# Side-chain swaps in a minibinder against PAI 2

The surface covered by the binder spans several β-strands, a short helix and nearby loops of the protease synthase and sporulation protein PAI 2 from Burkholderiales. The 71-residue binder pairs a strand with the target's sheet and lays a helix alongside. All structures and effects here come from a prediction model, and real binding may differ.

Target: MYLPPQFRCDDPAIAAELMRAHPFASLISADHDGLPFVTHLALHLQEHEGGWVLLGHVAKGNPHGRHLQARPWAVVTFLGPHAYLAPAVYLDRKDRLGLPREQSPDATM

Starting binder: MEITFDGDMEPIRRKNGAIYIRGLDVILTDKNGEKEKRKEDIIVIADKELSEKTIEKIKKEAKKVVKEDLQ

Modelled complex:
């Protein structure tokens, strides 16, 4: 995801605090036909084994769990209290990412 | 309302760091003792592969998270 520099937060500790306080997120991946599939859910940031974990739940009728089994990538963005907060986490079998950068509408220019 | 859990949670690991845990039954009991069952799947996204010990801990955390989210 491209973020203009004035909207970036490069401090992972601040990003983590915002994600914990505002866990509402969008999980984005491909469905079985290769089309984008989006679930809006709470993803709760936790620390395990010295790394981070995002933990959430969906109804069993929501196929997103099966999409993630079949397809190895996803994007996660977080919605903050100021209408717009979009830290992103990319999952890819080729890459592992640290904590996401976030967007803040309060960012000074 | 009271929230309790049943079911044998079964984790399925993927190389991309995502873990899908299925088989969580959420039992909602109202003030009259009437029950509603919801079937939930747990999404776990991590920056590294998690040990079996940590996955067992995460199953316990998932129940807490579900209680928080359903209030």
């Amino acid at each position: 995801m491209y973020l203009p520099p004035q909207f970036r937060c490069d401090d992972p500790a601040i990003a983590a605090e915002l994600m914990r306080a505002h866990p509402f997120a969008s999980l984005i991946s491909a469905d079985h036909d290769g089309l984008p599939f989006v679930t809006h859910l709470a993803l709760h940031l936790q620390e395990h084994e010295g790394g981070w974990v995002l933990l959430g739940h969906v109804a069993k009728g929501n196929p997103h769990g099966r999409h993630l089994q079949a397809r190895p990538w996803a994007v996660v963005t977080f919605l903050g209290p100021h209408a717009y907060l979009a830290p992103a986490v990319y999952l890819d079998r080729k890459d592992r990412l640290g904590l996401p950068r976030e967007q803040s509408p309060d960012a000074t220019m | 309302m009271e929230i309790t859990f049943d079911g044998d949670m079964e984790p399925i690991r993927r190389k991309n760091g995502a873990i899908y845990i299925r088989g969580l039954d959420v039992i909602l009991t109202d003030k009259n003792g009437e029950k509603e069952k919801r079937k939930e799947d747990i999404i776990v996204i991590a920056d590294k592969e998690l040990s079996e010990k940590t996955i067992e801990k995460i199953k316990k955390e998932a129940k807490k998270v579900v209680k928080e989210d359903l209030q």

Each variant is compared with the incumbent, the best design so far, initially the starting binder. Swaps always refer to binder residues.

## I45->F and K48->V

Q: Consider I45->F with K48->V. Does it raise, lower or preserve predicted binding?

A: It preserves it. In the pairing strand, F45 keeps its backbone bond to target L54 and trades target W52 and L91 for L27, L54 and L68. Loop residue V48 leaves target E49 for G51. The exchanges apparently balance.

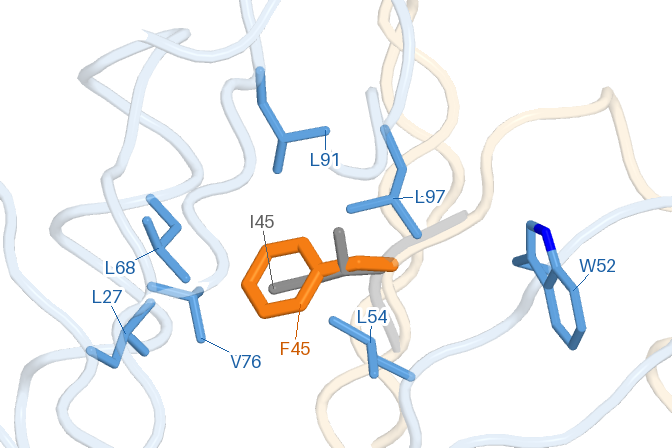
I45->F near target W52, L54 and L68, with the old side chain gray, the new orange and target residues blue. Dashes in these pictures mark polar contacts in a single prediction; a bond that most other predictions lack is treated as absent in the text.

## I45->Y and L50->N

Q: Would dropping I45->Y with L50->N mean missing a better binder?

A: No, predicted binding is about the same. Y45 shifts to target D92, while loop residue N50 loses leucine's contact with target V53. Binder K48 gains a salt bridge to target E49, perhaps compensating.

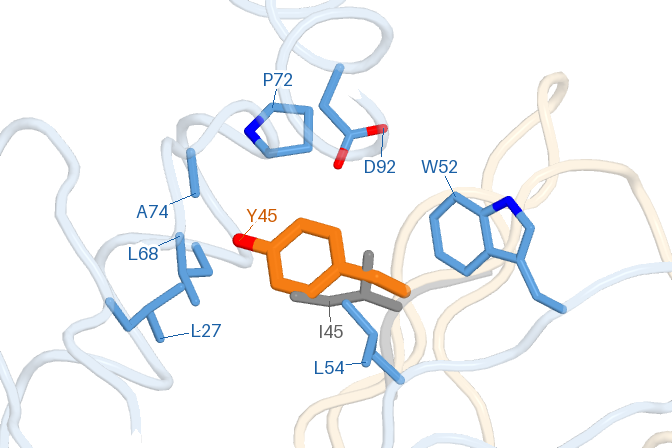
I45->Y near target W52, L54 and D92.

## E2->K and K48->R

Q: What happens to binding with E2->K and K48->R?

A: It is expected to stay put. Binder position 2 makes no lasting target contact either way, and R48 retains both lysine's charge and its hydrogen bond to the target E49 backbone.

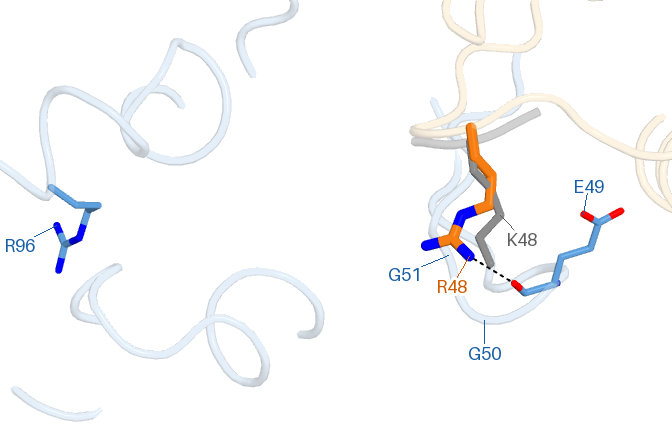
K48->R near target E49 and G51.

## N16->G and S51->R

Q: Would replacing the incumbent with N16->G plus S51->R improve our hit?

A: No, it is a large predicted setback, and the binder cannot be placed reliably. Both swaps alter hydrogen-bonding loop residues: N16 bonds to the target P72 backbone, and S51 to target E49. Glycine's flexibility or arginine's bulk could be responsible.

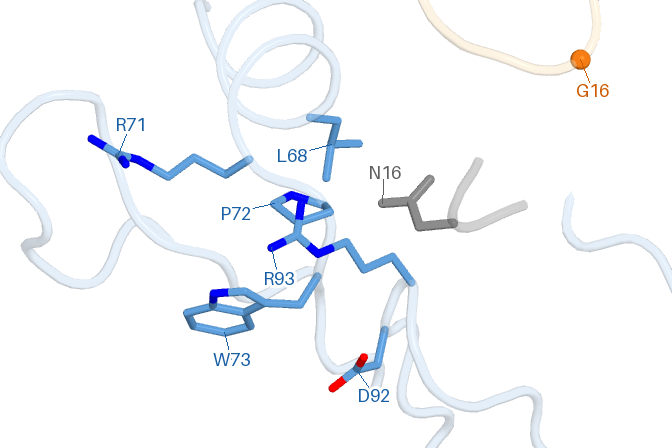
N16->G near target P72, with the variant laid onto the earlier pose.

## Y20->L and D47->S

Q: Is Y20->L with D47->S an upgrade for binding?

A: No, the model sees a sideways move. Strand residue L20 still meets target G65 and Q69. Loop residue S47 keeps the bonds to the target W52 backbone, so aspartate's extra bond to that side chain seems dispensable.

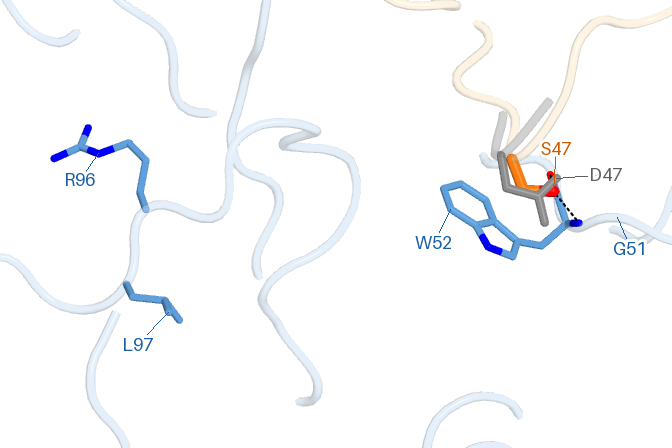
D47->S near target G51 and W52.

## A18->I and K39->E

Q: Consider A18->I with K39->E. Does predicted binding rise, fall or hold?

A: It rises, and this variant becomes the incumbent. Strand residue A18 only grazes target L91, whereas isoleucine reaches target L68, P72 and L91, plausibly filling a hydrophobic gap. In the pairing strand, E39 keeps its backbone bond to target K60 and replaces a like charge with a salt bridge. Either swap could explain the gain.

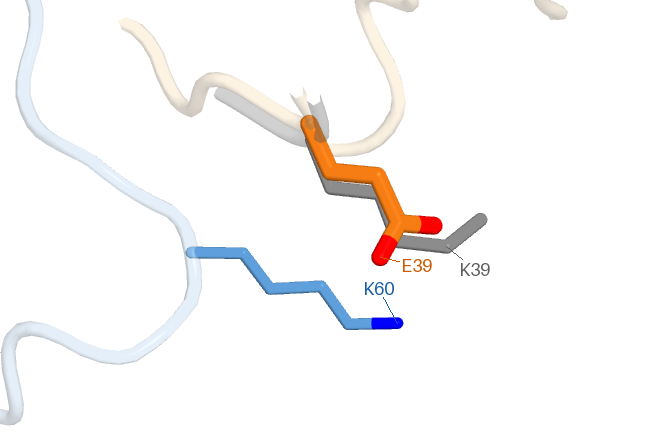
K39->E beside target K60.

## I45->L and S51->A

Q: Would skipping I45->L with S51->A cost us a better binder?

A: No, predicted binding declines sharply and the pose changes. L45 keeps the backbone bond to target L54, but A51, lacking a hydroxyl, loses hold of target E49. Since binder position 45 tolerates aromatic rings, losing the serine is the likelier cause.

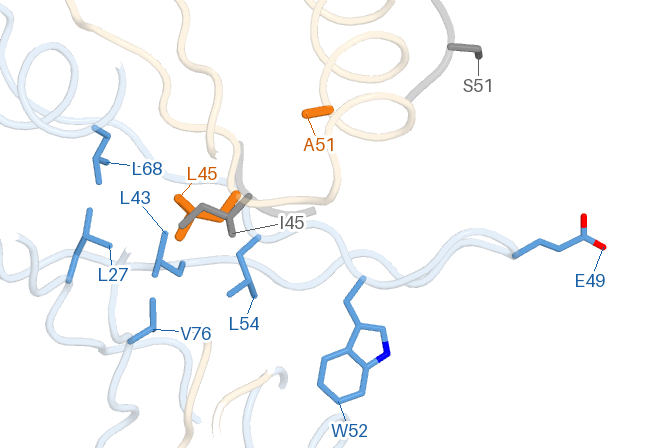
I45->L and S51->A with target L43, E49 and L54.

## Y20->I and K57->E

Q: What happens to binding with Y20->I and K57->E?

A: It is predicted to go up, and both swaps join the incumbent. I20 contacts target L68 instead of G65, a suitable hydrophobic pairing, while binder I12 and R14 gain contacts around target Q69 and P72. On the binder helix, E57 brushes target H48, where the incumbent's lysine has no stable contact. Their contributions cannot be separated.

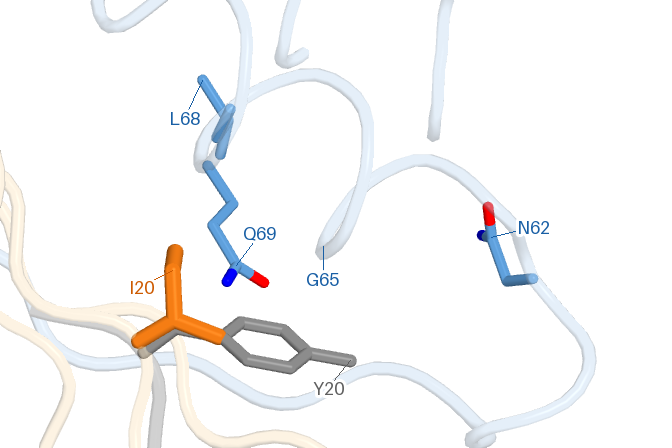
Y20->I near target G65, L68 and Q69.

## E40->S and L50->E

Q: Would adopting E40->S with L50->E improve our hit?

A: No, the predicted setback is large, with no trustworthy placement. Serine may be too short for strand residue E40's hydrogen bond to target H57. Asparagine is tolerated at binder position 50, so any harm there may come from glutamate's length or its charge near target E49.

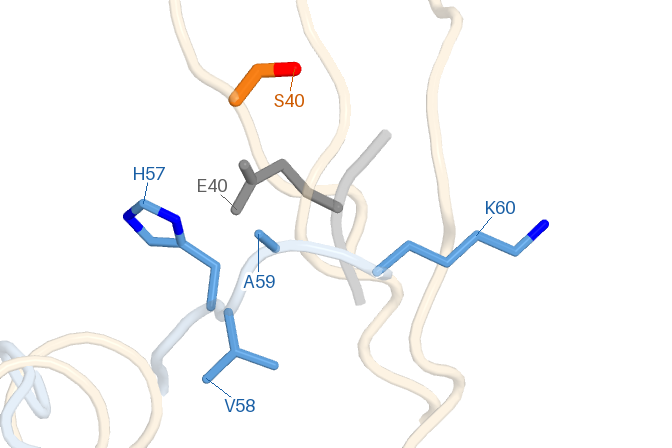
E40->S near target H57, with the variant laid onto the earlier pose.

## V44->I and A46->I

Q: Is V44->I with A46->I an upgrade for binding?

A: No, it is a predicted downgrade. The enlarged strand residues reach target L55 and V53, respectively, but binder I45 loses target W52 and binder L50 loses V53. The added bulk may displace its neighbors.

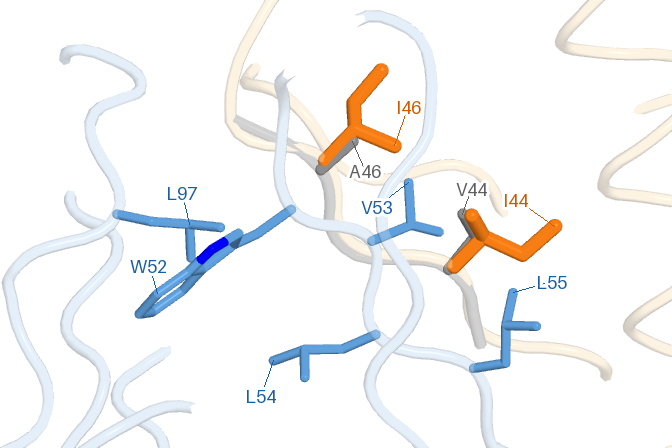
V44->I and A46->I near target V53 and L55.

## I18->K and I58->V

Q: Consider I18->K with I58->V. Does it raise, lower or preserve predicted binding?

A: It lowers it greatly. K18 finds target L91 and a salt bridge to D95 but abandons target L68, P72 and W73. The shorter helix residue V58 keeps target H48 and loses V53. The new charge pair seems a poor substitute for hydrophobic packing.

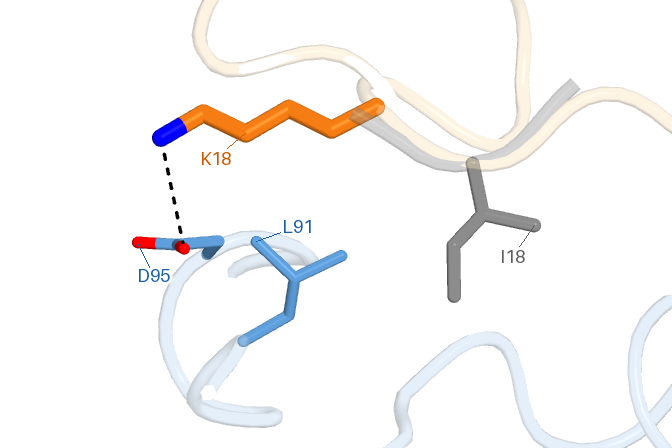
I18->K near target L91 and D95, with the old binder laid onto the new pose.

## E40->Q and I43->D

Q: Would leaving out E40->Q with I43->D mean missing a better binder?

A: No, modelled binding declines. Q40 still hydrogen-bonds to target H57. In the pairing strand, D43 bonds to target H64 but gives up isoleucine's contacts with target V58 and L68. A charge on this nonpolar patch is the probable liability.

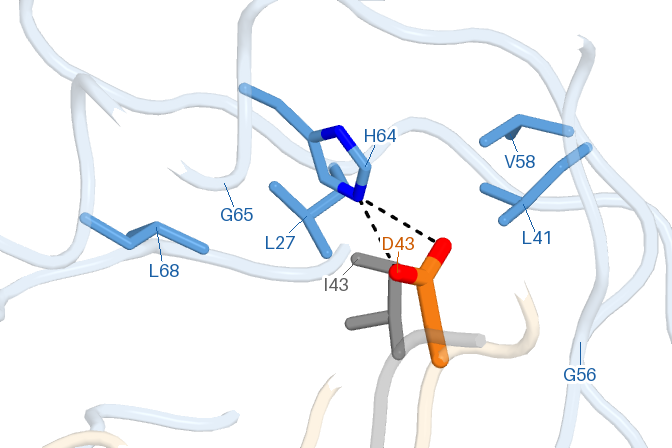
I43->D near target V58, H64 and L68.

## I12->S and K15->I

Q: What happens to binding with I12->S and K15->I?

A: It is expected to hold steady. In this outer binder strand, S12 nearly loses target Q69, while I15 settles against target P72. Binder R14 releases both, suggesting that contacts here are interchangeable.

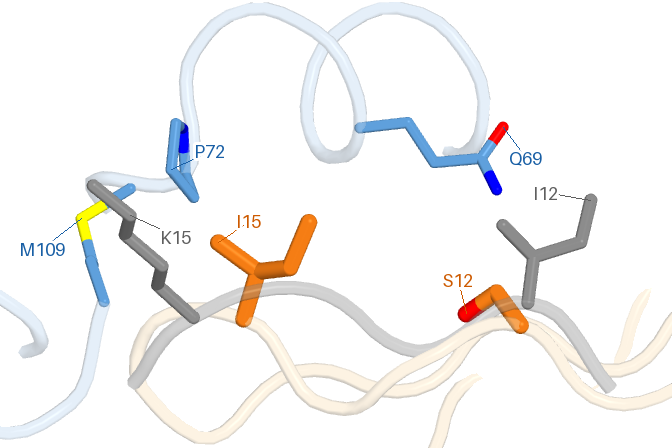
I12->S and K15->I near target Q69 and P72.

## I20->Y and E49->D

Q: Would switching to I20->Y with E49->D improve our hit?

A: No, the predicted change is lateral. Y20 returns from target L68 to G65 and Q69, and binder loop position 49 remains peripheral. This weakens the case that Y20->I drives the earlier gain.

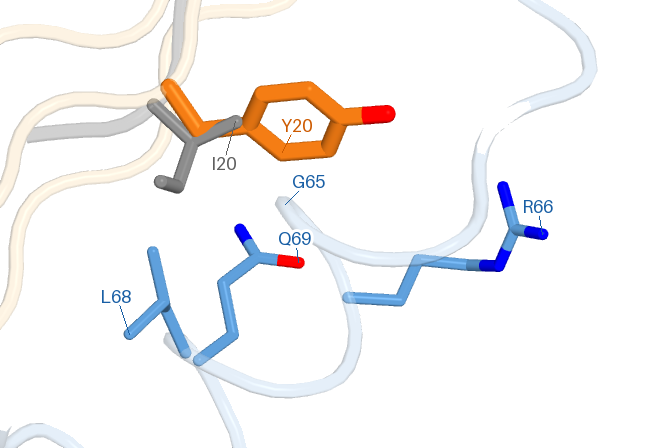
I20->Y near target G65, L68 and Q69.

## L50->Q and A62->V

Q: Is L50->Q with A62->V an upgrade for binding?

A: No, the model sees a downgrade. Q50 mostly loses target V53, and helix residue V62, though larger than alanine, makes less contact with target L55. Binder S51 also loses its backbone bond to target E49. Given the tolerated L50->N, valine may be disturbing how the helix sits.

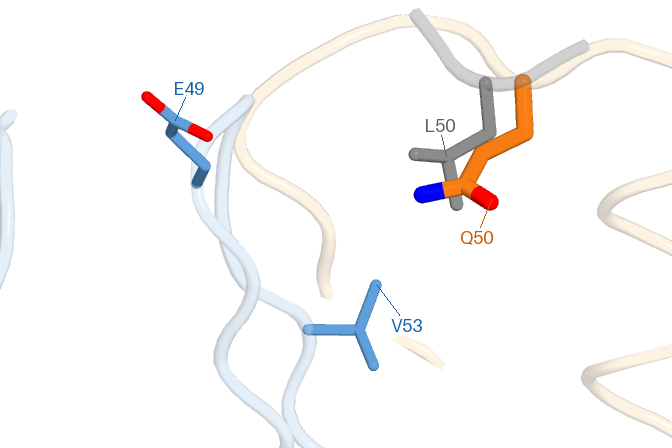
L50->Q near target E49 and V53.

## R22->G and S51->E

Q: Consider R22->G with S51->E. Does predicted binding rise, fall or hold?

A: It falls steeply. G22 removes a like charge near target R66 but may loosen its own strand. E51 keeps the backbone bond to target E49, yet replaces serine's side-chain bond with a repelling carboxylate. Every S51 replacement fares badly, although none is tested alone.

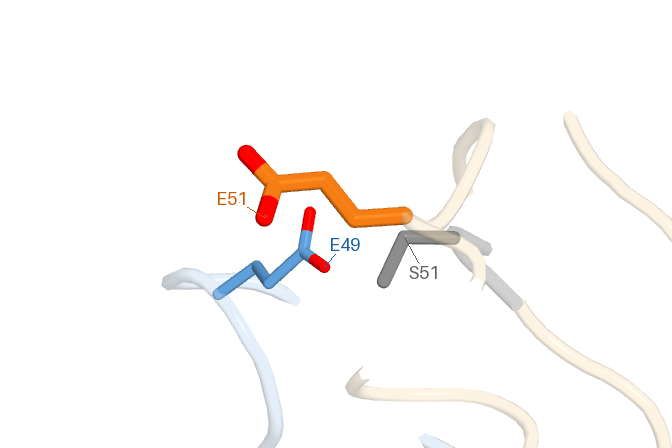
S51->E beside target E49.

## E39->S and E61->I

Q: Would dropping E39->S with E61->I mean missing a better binder?

A: No, predicted binding is about the same. S39 keeps the backbone bond to target K60, and helix residue I61 trades a hydrogen bond to target Q46 for contact with L55. The incumbent no longer shows a salt bridge to K60, hinting that A18->I matters more than K39->E.

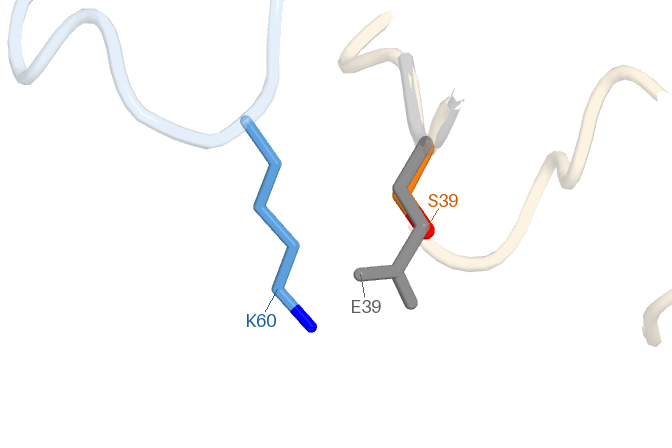
E39->S beside target K60.

## The resulting design

The best design carries A18->I, Y20->I, K39->E and K57->E. Its predicted binding is far better than the starting binder's, with a confidently modelled interface.

Final binder: MEITFDGDMEPIRRKNGIIIIRGLDVILTDKNGEKEKREEDIIVIADKELSEKTIEEIKKEAKKVVKEDLQ

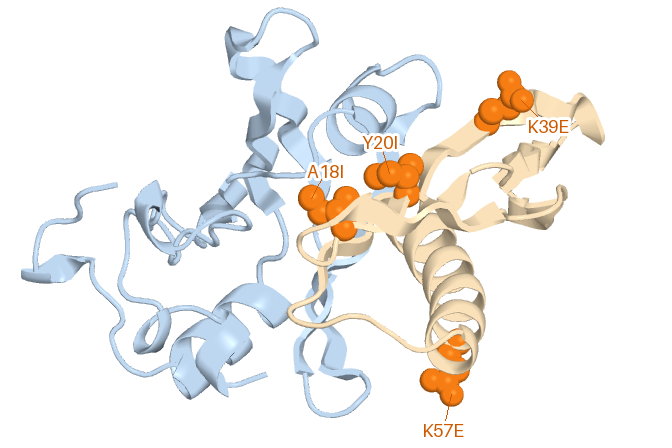
The final complex, with the target pale blue, the binder pale orange and changed side chains as orange spheres.

## What this target wants

The predictions favor a binder strand whose positions 39, 41, 43, 45 and 47 pair backbone to backbone with target K60, V58, G56, L54 and W52. They favor hydrophobic side chains at binder 18 and 43, sharing target L68, and serine at binder 51 against target E49. Binder E40 and D69 hydrogen-bond to target H57, and binder I58 covers target H48 and V53, though their individual worth is untested.

Binder positions 20, 39, 45, 47, 48 and 61 appear more forgiving. With the caveat that all swaps come in pairs, the predictions argue against replacing S51, placing charges at binder 18, 43 or 50, and adding bulk at binder 44, 46 or 62.